Designing a nanobody against a two-component system response regulator

The target is a two-component system response regulator from the Bacteroidota/Chlorobiota group.

Target sequence: MKPGSRILIVDDNDDFRFMLATALQNHGYLVTEAADGEEALTKLKTTNNDMAIVDLDMPKLNGLALSKKVKDAAPDFPIIMVTGYAQFYSAAEILSVGVDAFLQKPVPMEKLLDVINRM

Starting nanobody, numbered sequentially rather than by an antibody scheme: QVQLQESGGGLVQAGGSLRLSCAASGTIIFIVAMGWYRQAPGKERELVASISISGITYYADSVKGRFTISRDNAKNTVYLQMNSLKPEDTAVYYCAVKAFTASDPYIATRYWGQGTQVTVSS

In silico complex, binder last:
């Protein structure tokens, strides 16, 4: 993804989401934010986003279910999944959704930017 | 490492058919998508068809209705059935696989075959 691309951030942690949005904006990205999977689906319908960064464990529609819905409708839409709770899911469960990257929190900003640039 | 073995290219007259195959092997953890690209001399490589892990297909407008992509998950193999071939279909066809591998298990990377020549004579 090149600077000027729009990245949707989906994470129920307000502090982490704010920090991540600020960092991406400082690197030239446009940012759309959602606090849960249902809000994310609404934002994907009403705003043009080029990719998403999705937290796995969220209330209502979790990141796995959200990512599956998005990938079933748009298989080429890039999704980076991020989680602090990887031990509750097998790698097979996560990868079978079709996400483009999977990162465990805490995610160094340098690594996240490298993954974004490779999308 | 990932190895892609392409086959099925060759010379065919306009209106004919070819079936391309590509088998993926190596240190693959998980294949997310498979597809075919083509590159004619002096042109950029273009996506021809792709198929996702869930079976969702994409086709370039220039090949819709003539080409069919399919996959065999048990064999890690993708196929491209090319019918009603035209001279403008002449290109090197590349298999592409997007996969998580042992060497890079955190990001799905696109891997390329060496290409197979398809030549359609008028």
């Amino acid at each position: 993804m090149k600077p000027g691309s729009r990245i949707l951030i989906v994470d129920d942690n307000d502090d982490f989401r704010f920090m991540l949005a600020t960092a991406l904006q400082n690197h030239g990205y446009l940012v759309t934010e959602a606090a849960d999977g249902e809000e994310a689906l609404t934002k994907l319908k009403t705003t043009n986003n080029d990719m998403a960064i999705v937290d796995l464990d969220m209330p209502k529609l979790n990141g796995l279910a959200l990512s599956k819905k998005v990938k079933d409708a748009a298989p080429d839409f890039p999704i980076i999944m991020v989680t602090g709770y990887a031990q509750f899911y097998s790698a097979a469960e996560i990868l079978s959704v079709g996400v483009d990257a999977f990162l465990q929190k805490p995610v160094p900003m340098e690594k996240l930017l490298d993954v974004i640039n490779r999308m | 490492q990932v190895q892609l073995q392409e086959s099925g290219g060759g010379l065919v007259q306009a209106g004919g058919s070819l079936r391309l195959s590509c088998a993926a092997s190596g240190t693959i953890i998980f294949i997310v998508a498979m597809g075919w690209y083509r590159q004619a001399p002096g042109k950029e490589r273009e996506l021809v068809a792709s198929i996702s892990i869930s079976g969702i297909t994409y086709y370039a407008d220039s090949v819709k209705g003539r080409f069919t992509i399919s996959r065999d998950n048990a064999k890690n193999t993708v196929y491209l059935q090319m019918n009603s071939l035209k001279p403008e279909d002449t290109a090197v066809y590349y298999c592409a696989v997007k996969a998580f591998t042992a060497s890079d298990p955190y990001i799905a990377t696109r891997y390329w075959g060496q290409g197979t020549q398809v030549t359609v004579s008028s």

Every structure here, like every gain, loss or neutral effect, is computed rather than measured.

1. Could p.Phe30Tyr/p.Ser52Asn/p.Tyr106Arg boost the binder's affinity for the target? No, it is predicted to reduce binding. In the starting binder, Phe30 in CDR1 rests on target Leu95 and Ser96, Ser52 in CDR2 has no steady partner, and Tyr106 in CDR3 forms a backbone hydrogen bond with target Phe102. The variant cannot be placed reliably on the target, so contacts cannot show which replacement is responsible. The starting design remains the current lead.

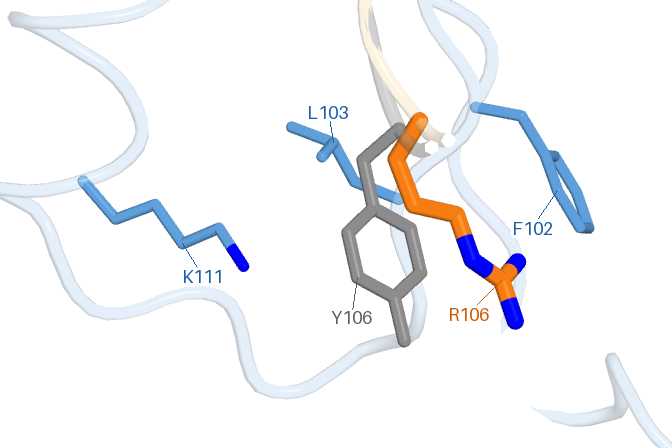
Binder p.Tyr106Arg, with the old side chain in gray, the new one in orange, and target Phe102, Leu103 and Lys111 in blue. Here and below, any dashes link polar atoms that lie close in one sampled model; the description keeps to bonds found in a majority of the models.

2. Does p.Ile29Thr/p.Ala108Val make the binder–target association less stable? Yes, the modelled association becomes less stable, and the pair is dropped. Binder Ile29 in CDR1 only grazes target Leu95, whereas Ala108 in CDR3 sits against target Asp100, bonded backbone to backbone. A branched valine may crowd that close approach, though the variant's position is uncertain and neither replacement is tested alone.

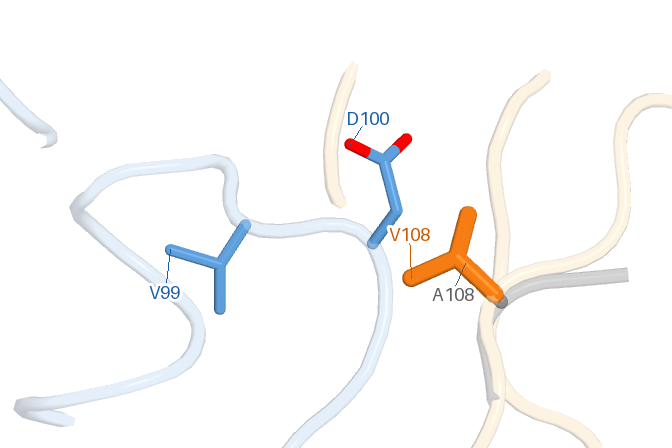
Binder p.Ala108Val beside target Val99 and Asp100.

3. Can p.Ile29Leu/p.Phe30Arg/p.Ile107Phe be regarded as beneficial for engaging the target? No, it is predicted to be detrimental, and the current lead stands. Binder Ile107 in CDR3 nestles among target Ala101, Val115, Arg118 and Met119, while binder Ile29 and Phe30 lie by target Leu95. A rigid ring may fit poorly at 107, or a charge at 30 may suit the leucine badly, but no dependable complex emerges to settle the matter.

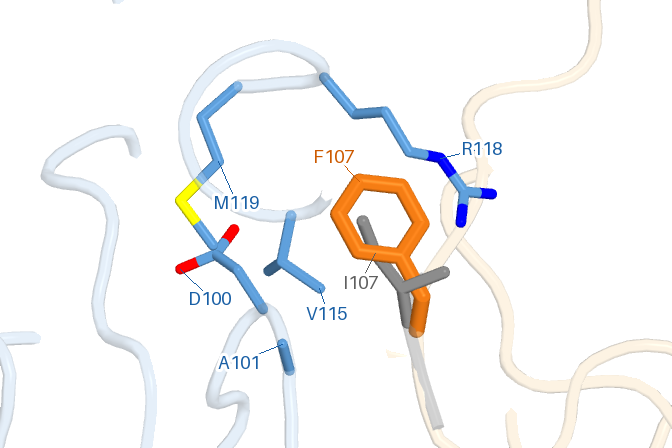
Binder p.Ile107Phe among target Ala101, Val115, Arg118 and Met119.

4. Is predicted binding better after p.Ile56Gly, or not? Better, yes, and this variant becomes the current lead. Binder Ile56 in CDR2 leans on target Pro75, whereas glycine only brushes that proline and target Asp72. In exchange, binder Ala33 and Ser50 settle against the proline, and binder Tyr37 hydrogen-bonds to target Asp76. Glycine has no side chain and allows unusual backbone angles, so it plausibly lets the surrounding surface come closer. Giving up one contact can make room for others.

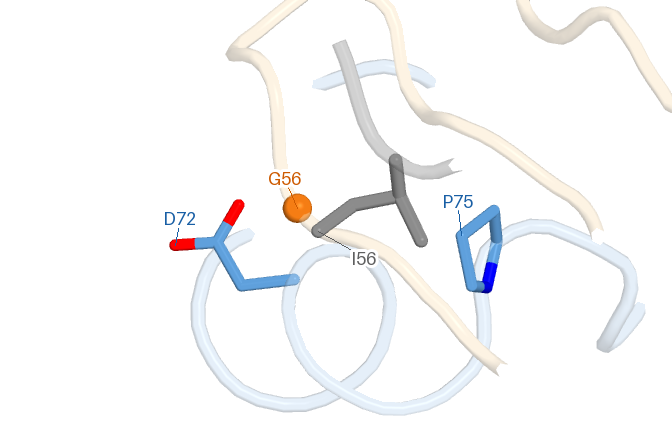
Binder p.Ile56Gly near target Asp72 and Pro75.

5. Could p.Phe30Ser/p.Ser54Thr boost affinity for the target? Yes, it is expected to boost binding, and both replacements are carried forward. Binder Ser30 still touches target Leu95. In CDR2, Thr54 keeps serine's hydrogen bond to target Asp72 and adds packing against target Val97, as its extra methyl group might allow. Binder Ser50 takes over from Tyr37 in bonding to target Asp76, while binder Ala33 and Ser50 ease off target Pro75. Threonine offers an appealing explanation, but the gain belongs to the pair.

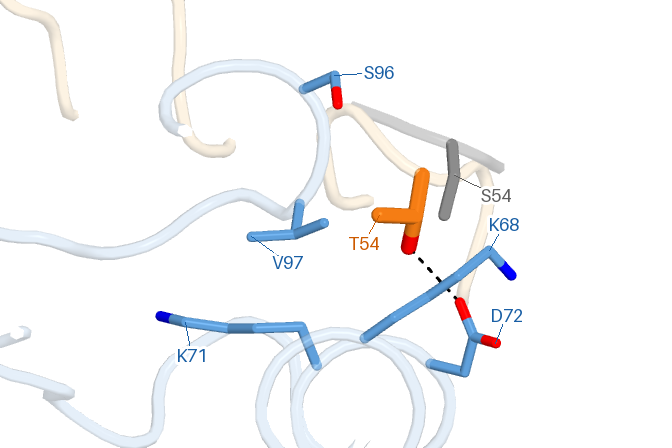
Binder p.Ser54Thr with target Lys68, Lys71, Asp72, Ser96 and Val97.

6. Does p.Ser50Asn/p.Thr57Asn/p.Pro105Lys make the association less stable? Yes, computed stability falls, so the current lead stays. Binder Asn50 lies against target Pro75 instead of bonding to target Asp76, and binder positions 57 and 105 lose their faint contacts. Binder Tyr37 regains its bond to target Asp76, but Thr54 loses its bond to target Asp72 and Ser52 slips off the proline. The longer asparagine at 50 may shift CDR2, although its effect is not isolated.

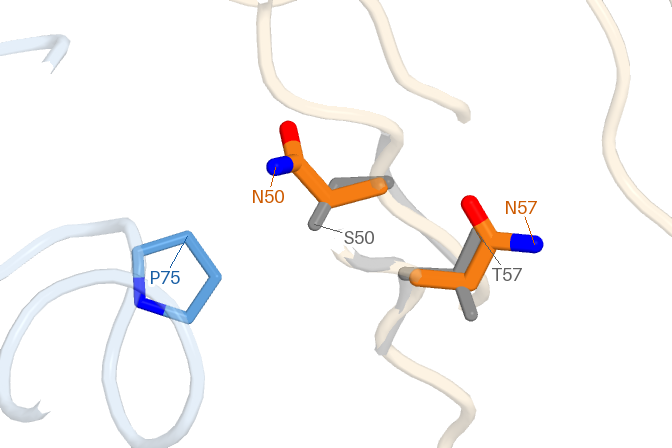
Binder p.Ser50Asn/p.Thr57Asn near target Pro75, with the old binder laid onto the new pose.

7. Can p.Ile51Leu/p.Ala108Leu be considered beneficial for engaging the target? No, it is strongly detrimental in the prediction and is discarded. Binder Ile51 in CDR2 hardly reaches target Pro75, while Ala108 holds the backbone bond to target Asp100. The variant has no trustworthy binding arrangement. As in step 2, a larger side chain at 108 accompanies a loss, which suggests limited room there, though each case includes another replacement.

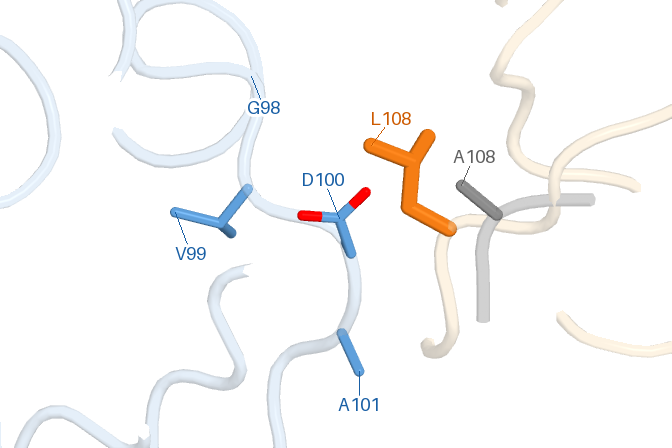
Binder p.Ala108Leu beside target Gly98, Val99, Asp100 and Ala101.

8. Is binding better after p.Ser52Ala, or not? Not better; predicted binding is about the same, and the current lead keeps serine. Both side chains at this CDR2 position rest against target Pro75. Since alanine is serine without its hydroxyl, that group seems to add little here.

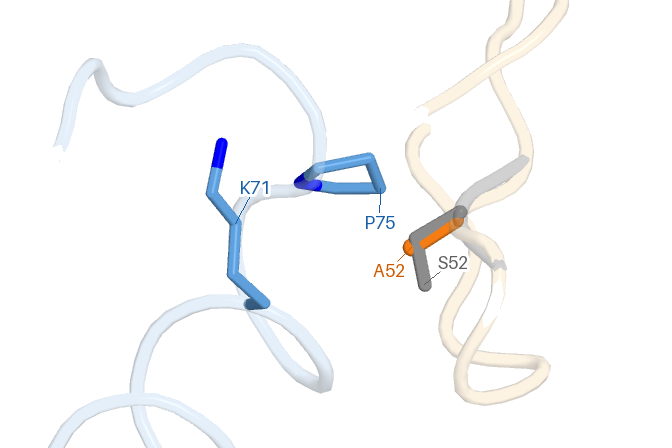
Binder p.Ser52Ala near target Lys71 and Pro75.

9. Could p.Ile107Tyr strengthen the binder's hold on the target? No, it is predicted to reduce binding and is not kept. In the current lead, Ile107 lies against target Val115 and Arg118. Tyrosine touches target Ala101 and hydrogen-bonds to the arginine, but loses the valine. Binder Asp104 also loses its salt bridge to that arginine, and binder Lys98 ends up near the like charge of target Lys71. The stiff, polar ring apparently disturbs more than its new hydrogen bond repays.

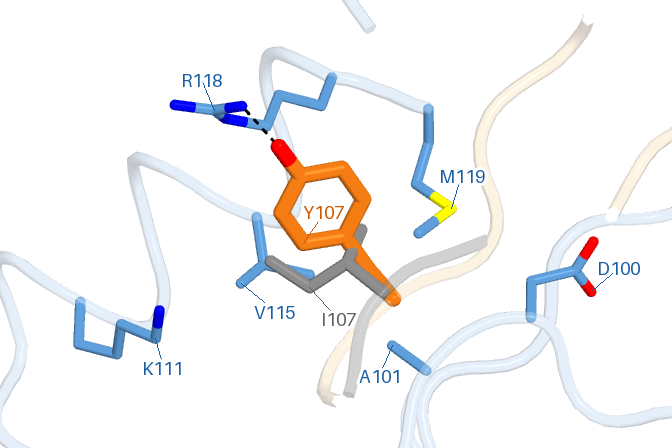
Binder p.Ile107Tyr among target Ala101, Val115, Arg118 and Met119.

10. Does p.Ile53Phe/p.Ile107Asp destabilize the association? Yes, the modelled association becomes far less stable, and the current lead is unchanged. Binder Ile53 in CDR2 ordinarily contacts target Ser96, and Ile107 covers target Val115 and Arg118. Aspartate might look like a partner for arginine, but burying a charge on a largely hydrophobic patch is costly. That reading is tentative, since the variant finds no convincing position and Phe53 may contribute.

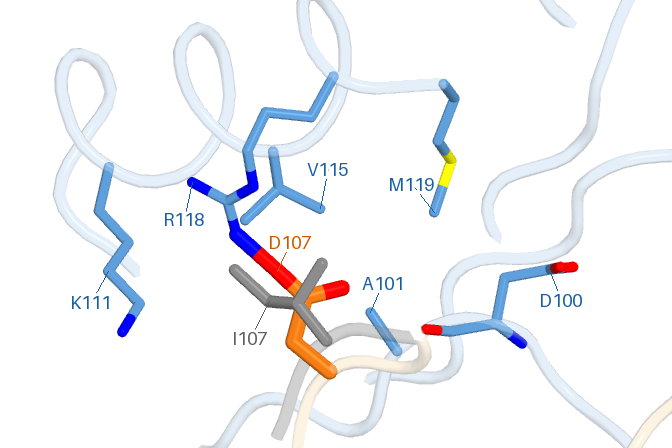
Binder p.Ile107Asp with target Asp100, Ala101, Val115, Arg118 and Met119.

11. Can p.Lys98Ser be regarded as helpful for engaging the target? No, it is predicted to be highly detrimental, so lysine stays. Binder Lys98 in CDR3 lies against target Asp100 and forms a salt bridge with it. Serine is short and uncharged, and with it the complex is no longer well defined. Because this replacement comes alone, it is good evidence that the lysine matters, probably through that charge pair.

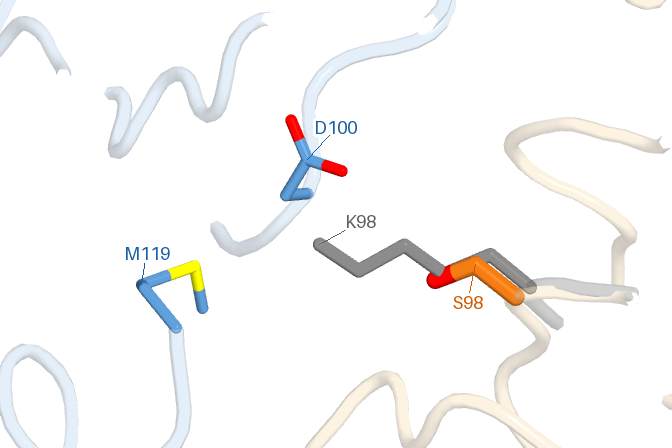
Binder p.Lys98Ser near target Asp100 and Met119, with the variant laid onto the earlier design's pose.

12. Is computed binding better after p.Val32Asn/p.Ile107Met, or not? Better, yes, and both join the current lead. In CDR1, Asn32 preserves valine's packing against target Gly98 and adds hydrogen bonds to that residue's backbone and to target Asp100. Binder Met107 reaches target Ala101 and Met119 as well as Val115 and Arg118. Binder Lys98 loses some packing but retains its salt bridge. An amide may satisfy the target's polar loop, and flexible methionine may follow the hydrophobic patch better than a ring, but their contributions cannot be separated.

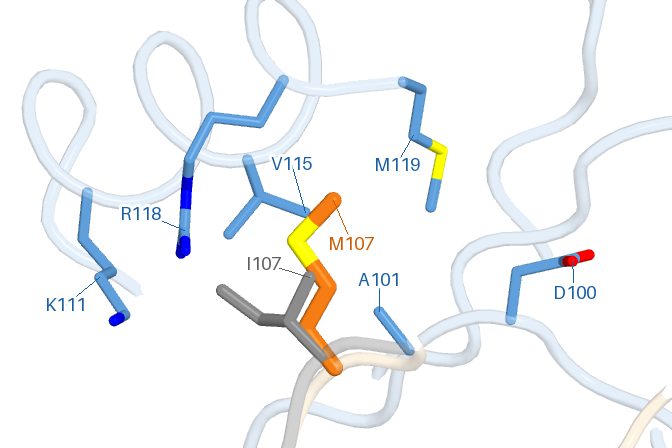
Binder p.Ile107Met among target Ala101, Val115, Arg118 and Met119.

13. Could p.Ser103Glu raise affinity for the target? No, binding is expected to stay roughly level, and the replacement is left behind. Neither residue at this CDR3 position makes a lasting contact, so the added charge presumably has no partner. Binder Phe100 loses a contact with target Phe102 at no evident cost.

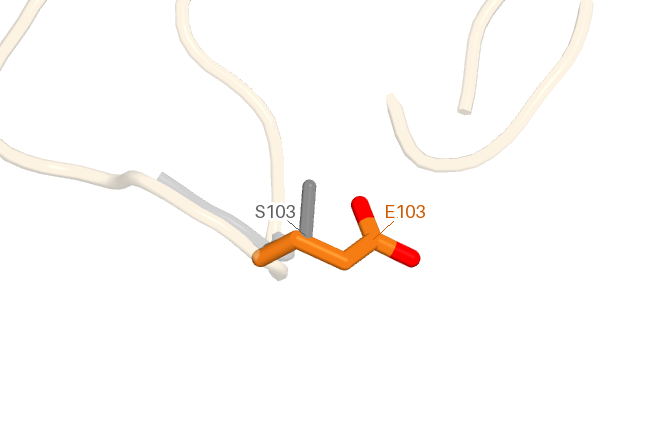
Binder p.Ser103Glu, with no target residue close enough to be drawn.

14. Does p.Ser30Phe/p.Thr54Ser/p.Tyr106Asp make the association less stable? Yes, predicted stability drops, and the current lead holds. Binder Phe30 sits more fully on target Leu95, but Ser54, though still bonded to target Asp72, gives up threonine's packing against target Lys68 and Val97. Binder Asp106 gains a salt bridge with target Lys111 while losing tyrosine's backbone bond and packing with target Phe102. The losses seem to outweigh the gains, although this step also reverses step 5, so Asp106 cannot be judged alone.

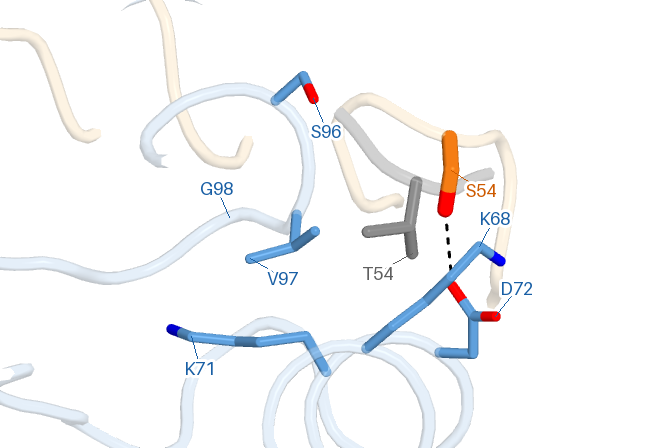
Binder p.Thr54Ser with target Lys68, Lys71, Asp72 and Val97.

15. Can p.Ala33Thr/p.Tyr58Lys/p.Ala102Pro be counted as beneficial for engaging the target? Yes, it is predicted to be beneficial and becomes the current lead. Binder Thr33 in CDR1 skims target Asp76 as well as Pro75, Lys58 in CDR2 rests on that proline as tyrosine does, and position 102 in CDR3 still has no steady partner. Binder Ala108 loses packing against target Asp100 but keeps its backbone bond. These contacts do not explain the gain. Proline might stiffen CDR3, or lysine might complement the nearby target Asp76, but both ideas are conjecture.

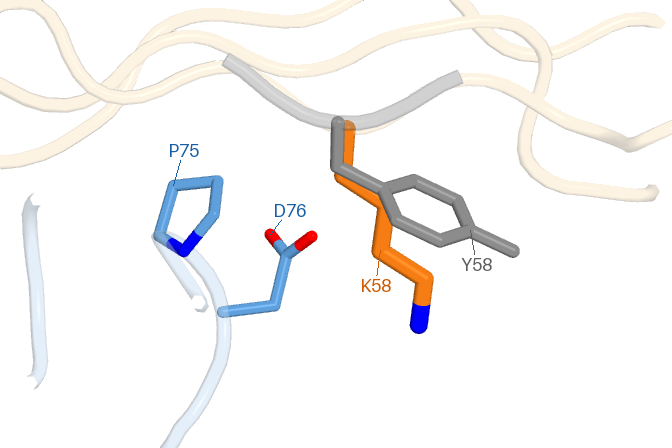
Binder p.Tyr58Lys beside target Pro75 and Asp76.

16. Is binding better after p.Gly56Asn/p.Asp104Ser, or not? It is not; predicted binding is far worse, and neither replacement is kept. Binder Asn56 forms hydrogen bonds to the backbone of target Lys71 and Asp72, which glycine scarcely touches. However, binder Ser104 cannot maintain the salt bridge with target Arg118, and binder Ser50 and Thr54 lose their respective bonds to target Asp76 and Asp72. A side chain at 56 may displace CDR2, consistent with step 4, and the missing charge pair may add to the loss.

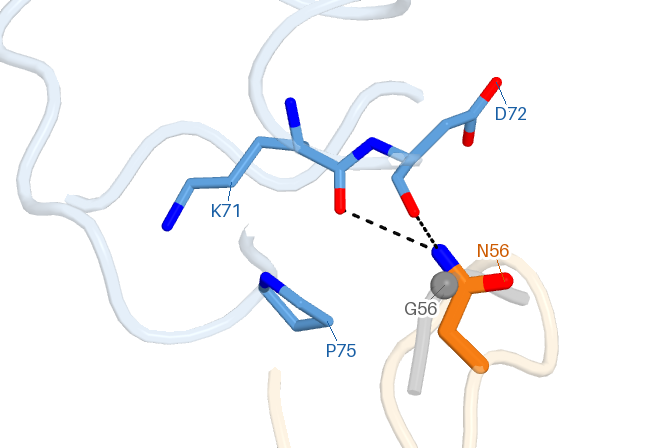
Binder p.Gly56Asn near target Lys71, Asp72 and Pro75.

The best design overall comes from step 15 and carries p.Phe30Ser/p.Val32Asn/p.Ala33Thr/p.Ser54Thr/p.Ile56Gly/p.Tyr58Lys/p.Ala102Pro/p.Ile107Met. Its predicted binding is far better than that of the starting design, and its modelled interface is well defined.

Final sequence: QVQLQESGGGLVQAGGSLRLSCAASGTIISINTMGWYRQAPGKERELVASISITGGTKYADSVKGRFTISRDNAKNTVYLQMNSLKPEDTAVYYCAVKAFTPSDPYMATRYWGQGTQVTVSS

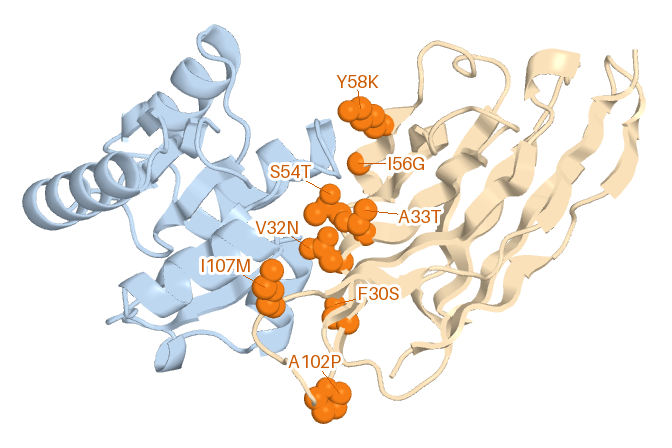
The whole final complex, with the target in pale blue, the binder in pale orange, and side chains that differ from the start as orange spheres.

Against this target, the predictions favor a CDR3 held by two salt bridges, from binder Lys98 to target Asp100 and from binder Asp104 to target Arg118, with the clearest evidence for the lysine. Binder Phe100 supplies a ring against target Leu95, Asp100 and Ala101, while binder Tyr106 and a small Ala108 pair with the backbone of target Phe102 and Asp100. Binder position 107 does best with a hydrophobic, nonaromatic side chain such as methionine, facing the patch around target Val115.

In CDR2, the predictions favor glycine at 56, hydroxyl groups at 50 and 54 for target Asp76 and Asp72, and threonine's added packing at 54. Serine and alanine at 52 serve about equally against target Pro75, which binder Lys58 also contacts. In CDR1, the best design uses Asn32 to bond to the backbone of target Gly98 and Val99, and needs no ring at 30.

The predictions argue against removing either salt bridge, placing a ring or a negative charge at binder position 107, or adding bulk at 56 or 108, though several of these warnings rest on combined replacements. They also discourage accepting a new polar contact at the price of the established bonds and packing around it.